Researcher: The target is a NifU family protein from Chloroflexota, possibly just one domain of it.

Target sequence: MTDQTTTDEQRLKDLLQNISSYMEQYHNGWVKYVEFDGKVLKVQLGGACNGCDLTQTTLNGWIAGTIKPFFPQIESVEAV

Starting binder: GEEEEEEPDNVEDLIKIVKKLLEKILKKAEGKMSPEQVEEIRKQFEEVIRWAEEHPDDPEAKFHLKFYAIVMRQFLKELEDS

Folding the sequences together gives this model.
């Protein structure tokens, strides 16, 4: 039986990679999966200041708000 | 195969895409998600759609809608695979 934590980790990595690819193409920014312990998703944000006024705090909030409805076990998304 | 990734760069067409994805997700999620979770998803997407309709020239509106479409497509795929 597949480890549930591993499955959620892979889902989040794929999701963040898809988001990062869009950010890299459009805003020269990126987001990277760091860690998920089952409640807290840690990401790293960078490069997001070219031509868009989106701070890392704003981007982190968007990621959290978009993801949480689909991953109800996530309590918070933290940028590290 | 990038024809669909050349989607219109306008908010109105992106809203149609997000609405269609939402309908598919909600139908696939019936019985798999609690009514509270379903309502939260609907409420959030309606809020984003309304904001985008009010700000069609804002680059954030298009960014948000594309951001949501990315997440929604992956979640729909996961529902189909589960």
């Amino acid at each position: 039986m597949t480890d549930q934590t591993t499955t959620d980790e892979q889902r989040l990595k794929d999701l963040l990679q898809n988001i990062s690819s869009y950010m890299e193409q459009y805003h020269n920014g990126w987001v990277k999966y760091v860690e998920f312990d089952g409640k807290v998703l840690k990401v790293q944000l960078g490069g997001a200041c070219n031509g868009c006024d989106l701070t890392q705090t704003t981007l982190n909030g968007w990621i959290a708000g978009t993801i949480k409805p689909f991953f109800p076990q996530i309590e918070s998304v933290e940028a590290v | 195969g990038e024809e669909e990734e050349e989607e219109p760069d306008n908010v109105e067409d992106l809203i149609k895409i997000v609405k269609k994805l939402l309908e598919k997700i909600l139908k696939k999620a019936e019985g798999k998600m609690s009514p509270e979770q379903v309502e939260e998803i609907r409420k959030q997407f309606e809020e984003v759609i309304r904001w985008a309709e009010e700000h069609p020239d804002d680059p954030e509106a298009k960014f948000h809608l594309k951001f949501y479409a990315i997440v929604m497509r992956q979640f729909l795929k996961e529902l189909e695979d589960s």

Modeller: All the structures and binding effects we discuss are computed, not measured.

Researcher: If the binder carries E78A, what outcome would you anticipate?

Modeller: A large predicted decline. E78, on binder helix 3, forms a salt bridge with target R11. Alanine has neither the charge nor the reach for that, and the variant has no reliable docked position. The charge pair probably anchors this end of the helix, so the starting design stays our reference.

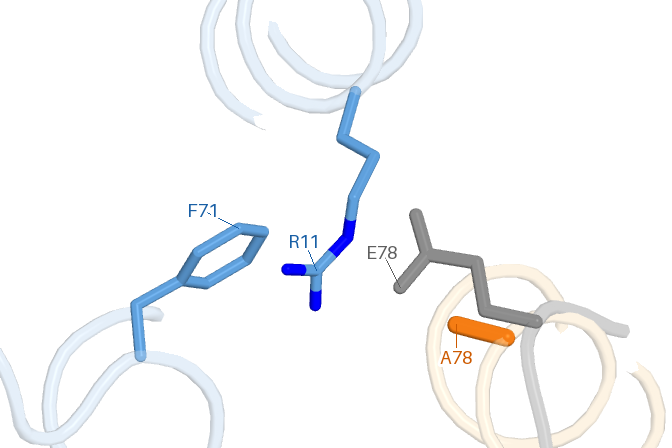
E78A laid onto the earlier pose near target R11 and F71, with the old side chain gray, the new one orange and target residues blue. Each close-up shows one of several predicted models, with close polar atoms joined by dashes; the text follows the consensus of the predictions, so the two can differ.

Researcher: Is I41F likely to strengthen binding?

Modeller: No, it is predicted to be neutral. On binder helix 2, both side chains rest against target P69 and F70. The larger ring finds no new partner, and I41 stays.

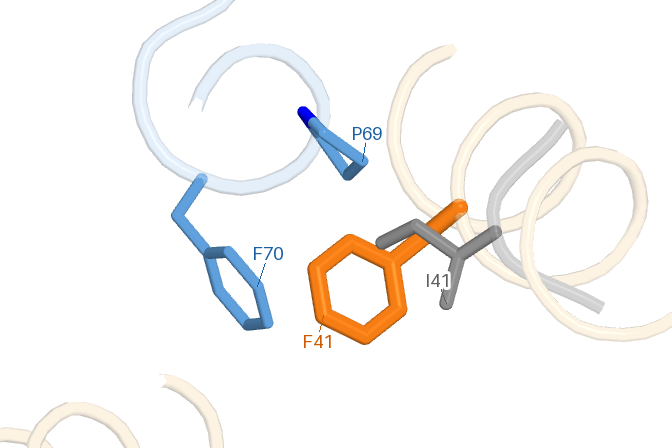
I41F beside target P69 and F70.

Researcher: Does the variant with P59R, H64R and Q74M bind more tightly than the reference?

Modeller: No, about as tightly in the model. Neither residue at binder position 59 holds a steady contact. R64 lies against target W62 without histidine's hydrogen bond. M74 touches target D14, L15 and N18, but gives up glutamine's hydrogen bonds to N18 and the R11 and L15 backbone. Those bonds seem dispensable in this combination. Nothing carries forward.

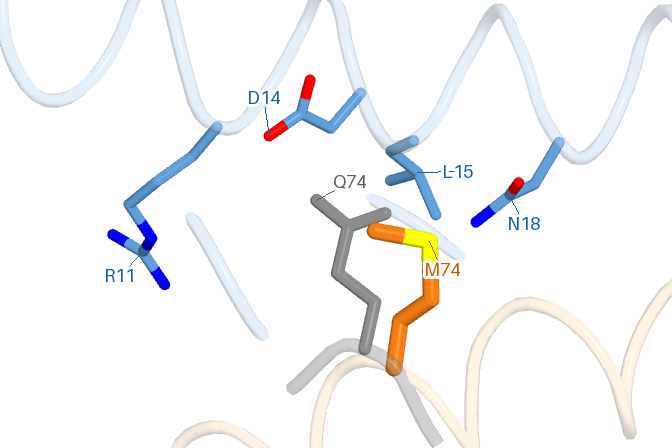
Q74M with target R11, D14, L15 and N18.

Researcher: What would you expect from F63Q with Q74M?

Modeller: A steep predicted decline, with no dependable placement on the target. Binder F63 normally sits among target Y22, H27, L54, L59 and W62, a largely hydrophobic pocket that should suit polar glutamine poorly. Q74M was tolerated last round, so F63Q is the likelier cause, though it isn't isolated.

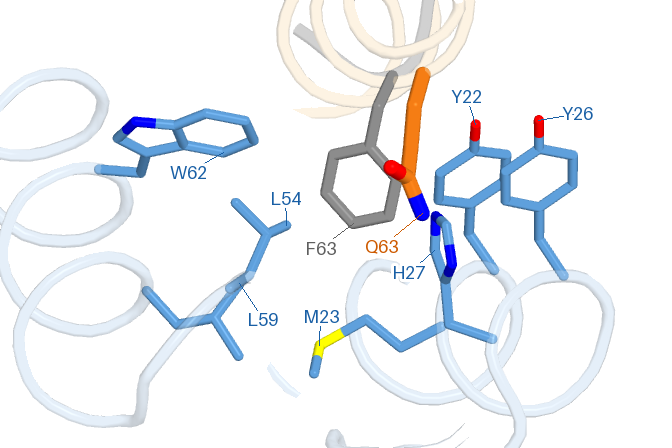
F63Q laid onto the earlier pose among target Y22, H27, L54, L59 and W62.

Researcher: Are E60W, F63Y and I70Y together likely to strengthen binding?

Modeller: No, they are predicted to weaken it greatly, and the docking becomes uncertain. In the reference, binder E60 meets target L54 and W62, F63 fills its pocket, and I70 lies against target N18, I19 and Y22. Three larger side chains may crowd this face of helix 3, but the blame can't be apportioned.

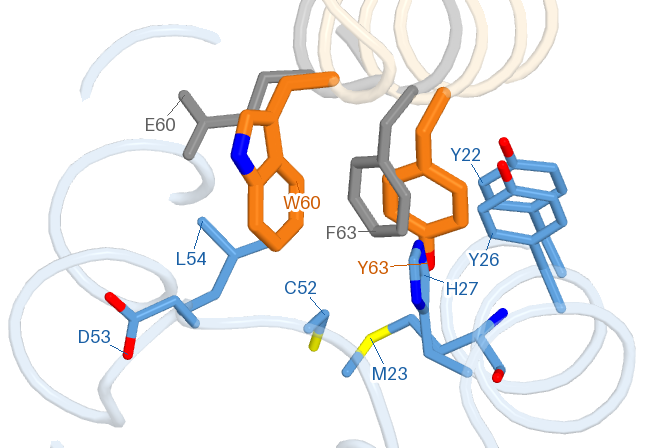
F63Y and E60W laid onto the earlier pose near target Y22, H27 and L54.

Researcher: Do I25W, K66Y and I70M give a tighter binder than the reference?

Modeller: No, a weaker one is predicted. On binder helix 1, W25 loses isoleucine's contact with target F70. Y66 meets target Y22, as lysine does, while M70 leaves Y22 and only grazes N18 and I19. Poorer packing at two sites plausibly explains the loss.

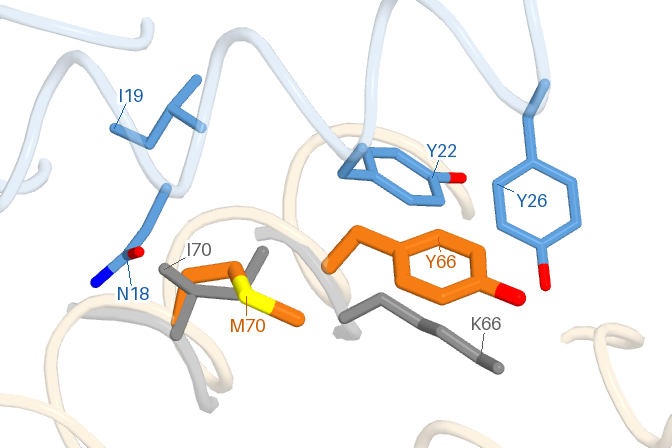
I70M and K66Y with target N18, I19, Y22 and Y26.

Researcher: What outcome would you anticipate for V71A?

Modeller: A predicted improvement, making this the new reference. On helix 3, alanine keeps valine's contacts with target L15 and F70 but drops T66, and binder I41 loses touch with target F70. Those losses don't explain a gain. My inference is that space is tight, and a smaller side chain lets the helix settle better.

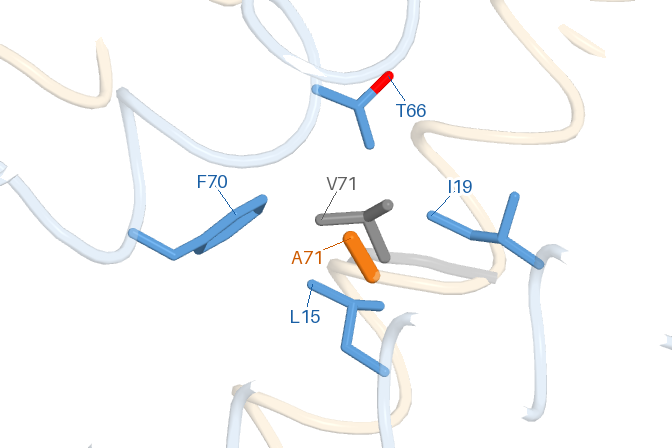
V71A among target L15, I19, T66 and F70.

Researcher: Is F67W with A71V likely to strengthen binding?

Modeller: No, the model has it weakening. Binder W67 gains target L59 and I63 and a hydrogen bond to T66, but loses Y22. V71 touches target T66 again, while binder Y68 and Q74 each lose a hydrogen bond to the target backbone. Since valine undoes the previous gain, tryptophan can't be judged separately. We keep F67 and A71.

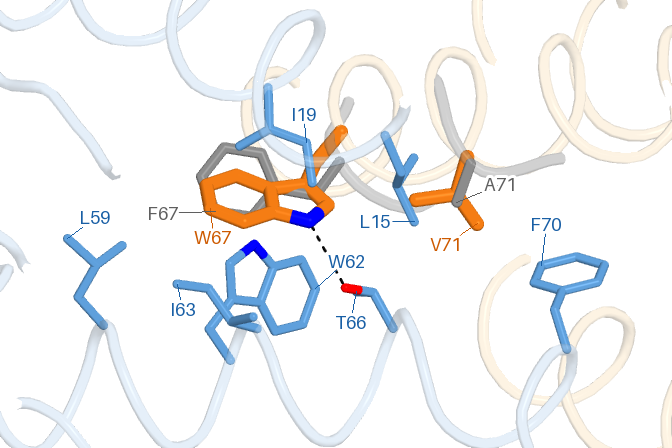
F67W and A71V near target L15, I19, W62, T66 and F70.

Researcher: Does the F45Y, E60R and F75L variant bind more tightly than the reference?

Modeller: No, far less tightly by prediction, with no trustworthy complex. In the reference, binder F45 covers target P69 and F70, F75 also meets F70, and E60 touches target W62. A hydroxyl on that nonpolar patch, a reversed charge or a lost ring could each contribute.

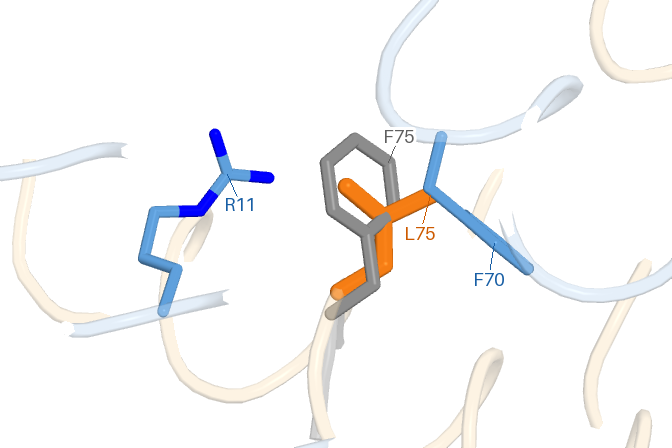
F75L laid onto the earlier pose near target R11 and F70.

Researcher: What would you anticipate from F63L with F75L?

Modeller: Essentially no predicted change, so the reference stands. Binder L63 keeps target Y22 and trades H27 and W62 for L54, while L75 still meets target F70. Both sites seem to accept a hydrophobic side chain without a ring. That shifts suspicion in the previous round toward F45Y or E60R.

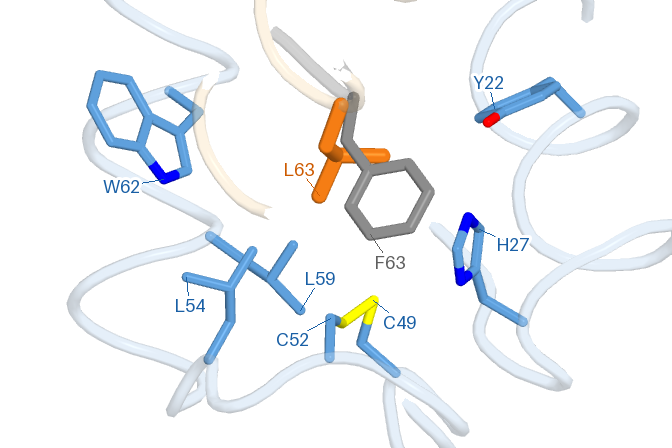
F63L with target Y22, H27, L54 and W62.

Researcher: Is P59R alone likely to strengthen binding?

Modeller: No, it is modelled as neutral. Proline, near the start of binder helix 3, only brushes target W62. Arginine reaches a target loop and hydrogen bonds to the G51 backbone. An exposed bond like that may gain little over bonding to water. The reference keeps P59.

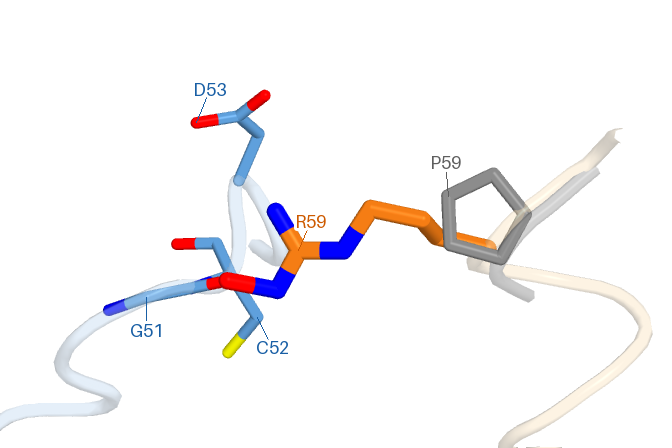
P59R beside target G51, C52 and D53.

Researcher: Do F45K and A71L make the binder hold more tightly than the reference?

Modeller: No, less tightly in the prediction, and the binder shifts position. K45 loses phenylalanine's hold on target P69 and F70. L71 moves from target L15 and F70 to I19, W62 and I63, and binder F63 loses target Y22. Either the charge at 45 or the bulk at 71 could displace the helices.

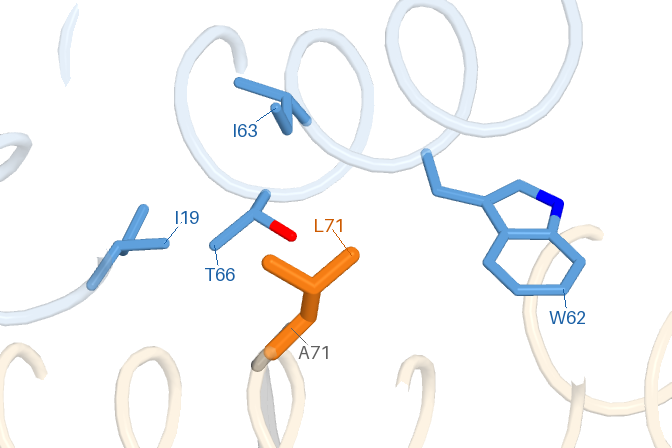
A71L near target I19, W62, I63 and T66, with the old binder laid onto the new pose.

Researcher: What outcome would you expect for A71N?

Modeller: A large predicted decline, leaving no convincing bound arrangement. Alanine's methyl sits against target L15 and F70. Asparagine is larger and polar, and would probably bury its amide there without hydrogen-bond partners.

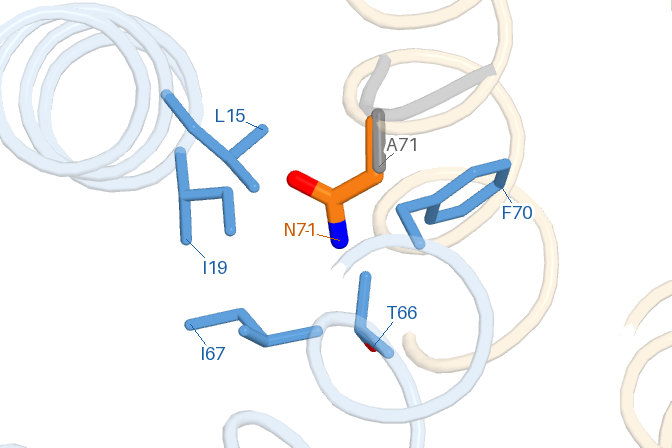
A71N laid onto the earlier pose among target L15, I19, T66 and F70.

Researcher: Is F45Y with E78I likely to strengthen binding?

Modeller: No, it is predicted to weaken it sharply, and the placement is unreliable. Isoleucine can't form E78's salt bridge with target R11, and tyrosine brings a hydroxyl toward target P69 and F70. The E78A result suggests the lost bridge could suffice, so F45Y remains only a suspect.

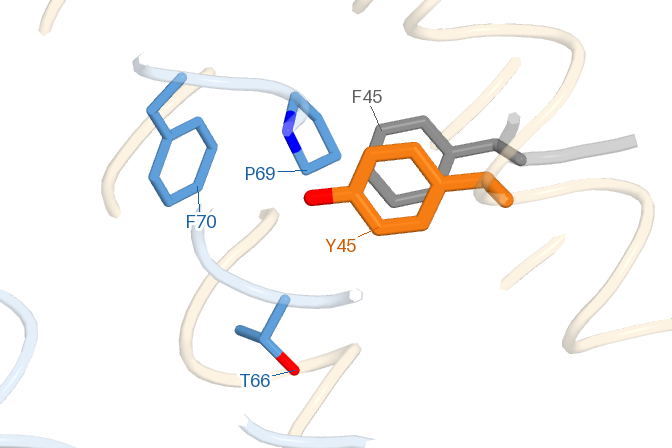
F45Y beside target T66, P69 and F70.

Researcher: Does the P59R and K66N variant bind more tightly than the reference?

Modeller: Yes, more tightly in the model, and it becomes the reference. Binder R59 now hydrogen bonds to target H27 and the backbone of Y26 and N50. N66 keeps lysine's contact with target Y22 and adds a hydrogen bond. Binder I25 and I41 also pick up target F70, and W51 meets target W62. P59R alone was neutral, so the gain probably comes from K66N or from the pair.

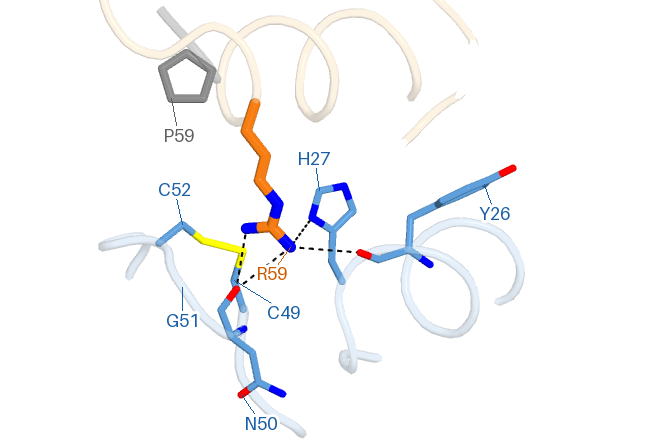
P59R with target Y26, H27 and N50.

Researcher: What would you anticipate from L22M, F63M and H64R?

Modeller: A predicted improvement, and all three enter the reference. Binder position 22, on helix 1, has no steady target contact with either residue. M63 retains target Y22, H27, C49, L54, L59 and W62, losing only M23, and R64 lies against W62 as histidine does. Flexible methionine may fit the pocket more comfortably, but the contacts don't explain the gain or single out a mutation.

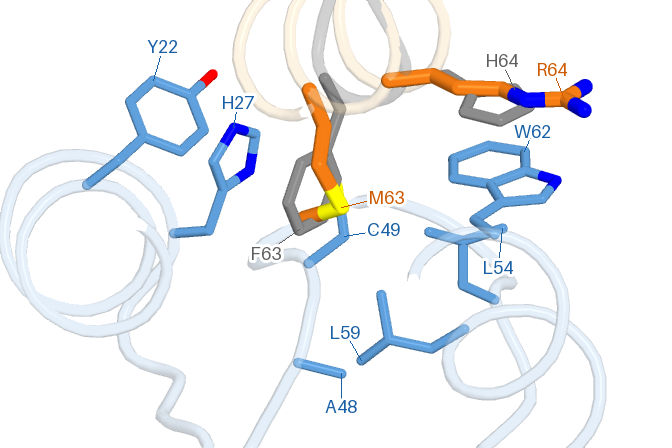
F63M and H64R near target Y22, H27, C49, L54, L59 and W62.

Researcher: Are E7G, I25L and I70T likely to strengthen binding?

Modeller: No, weaker binding is predicted. Glycine removes a binder loop's contact with target Y26, though L25 sits more firmly against target F70. Smaller, more polar T70 keeps target N18 but loses I19 and Y22. Binder F45, M63 and F67 each lose an aromatic partner too, suggesting a generally looser interface.

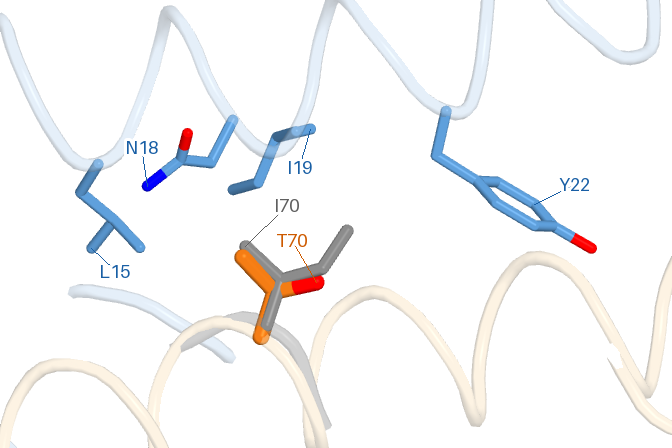
I70T with target L15, N18, I19 and Y22.

Researcher: Does the I41L, E60L and R64Y variant bind more tightly than the reference?

Modeller: No, less tightly by prediction. Binder L41 still meets target P69, and Y64 still meets target W62. L60 keeps target L54 and W62 but loses C52. Binder W51 also leaves W62, and R59 loses its bond to the target N50 backbone. More hydrophobic residues here may disturb their neighbours, though no single cause stands out.

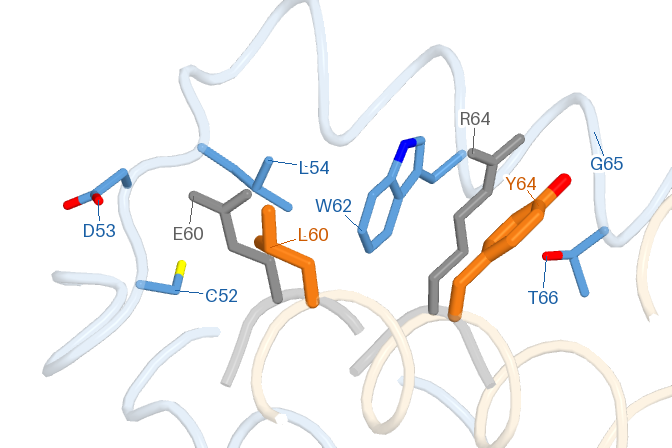
E60L and R64Y near target C52, L54 and W62.

Researcher: What outcome would you expect from E7Q, I70T and E78Q?

Modeller: A predicted decline. Binder Q7 keeps target Y26 and adds Y22, but T70 again loses I19 and Y22. Q78 touches target R11 without a salt bridge. Either loss could matter, and the reference is unchanged.

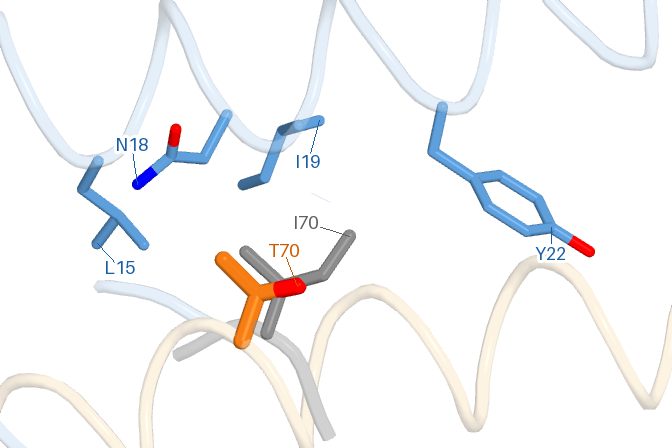
I70T beside target N18, I19 and Y22.

Researcher: Which design is best overall?

Modeller: The one carrying L22M, P59R, F63M, H64R, K66N and V71A. Its interface is modelled with confidence, and it is predicted to bind far better than the starting design.

Final binder: GEEEEEEPDNVEDLIKIVKKLMEKILKKAEGKMSPEQVEEIRKQFEEVIRWAEEHPDDREAKMRLNFYAIAMRQFLKELEDS

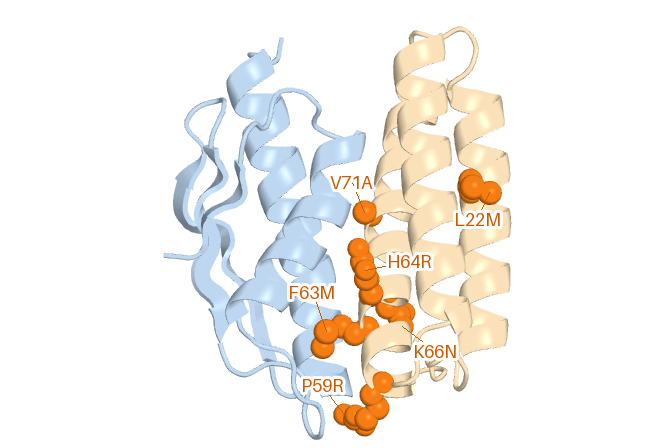
The final complex, with the target pale blue, the binder pale orange and side chains that differ from the start as orange spheres.

Researcher: What does this target want from a binder?

Modeller: The predictions favor a close-fitting hydrophobic face on binder helix 3. Position 63 suits methionine, phenylalanine or leucine in the pocket around target Y22, L54 and W62. Phenylalanine at 67 spans target I19, W62 and T66, isoleucine at 70 covers I19 and Y22, and small alanine suits 71, against L15 and F70. Binder F45 and a hydrophobic residue at 75 also cover target F70, with I41 beside P69.

At the edges, they favor binder E78 paired with target R11, and R59 together with N66, near target N50 and Y22 respectively. Binder Q74 bonds to the target backbone, though it seems replaceable.

Avoid removing the charge at binder position 78 or putting a larger or polar residue at 71. Polar replacements at 45, 63 and 70 also look risky, although that evidence comes only from combined mutations.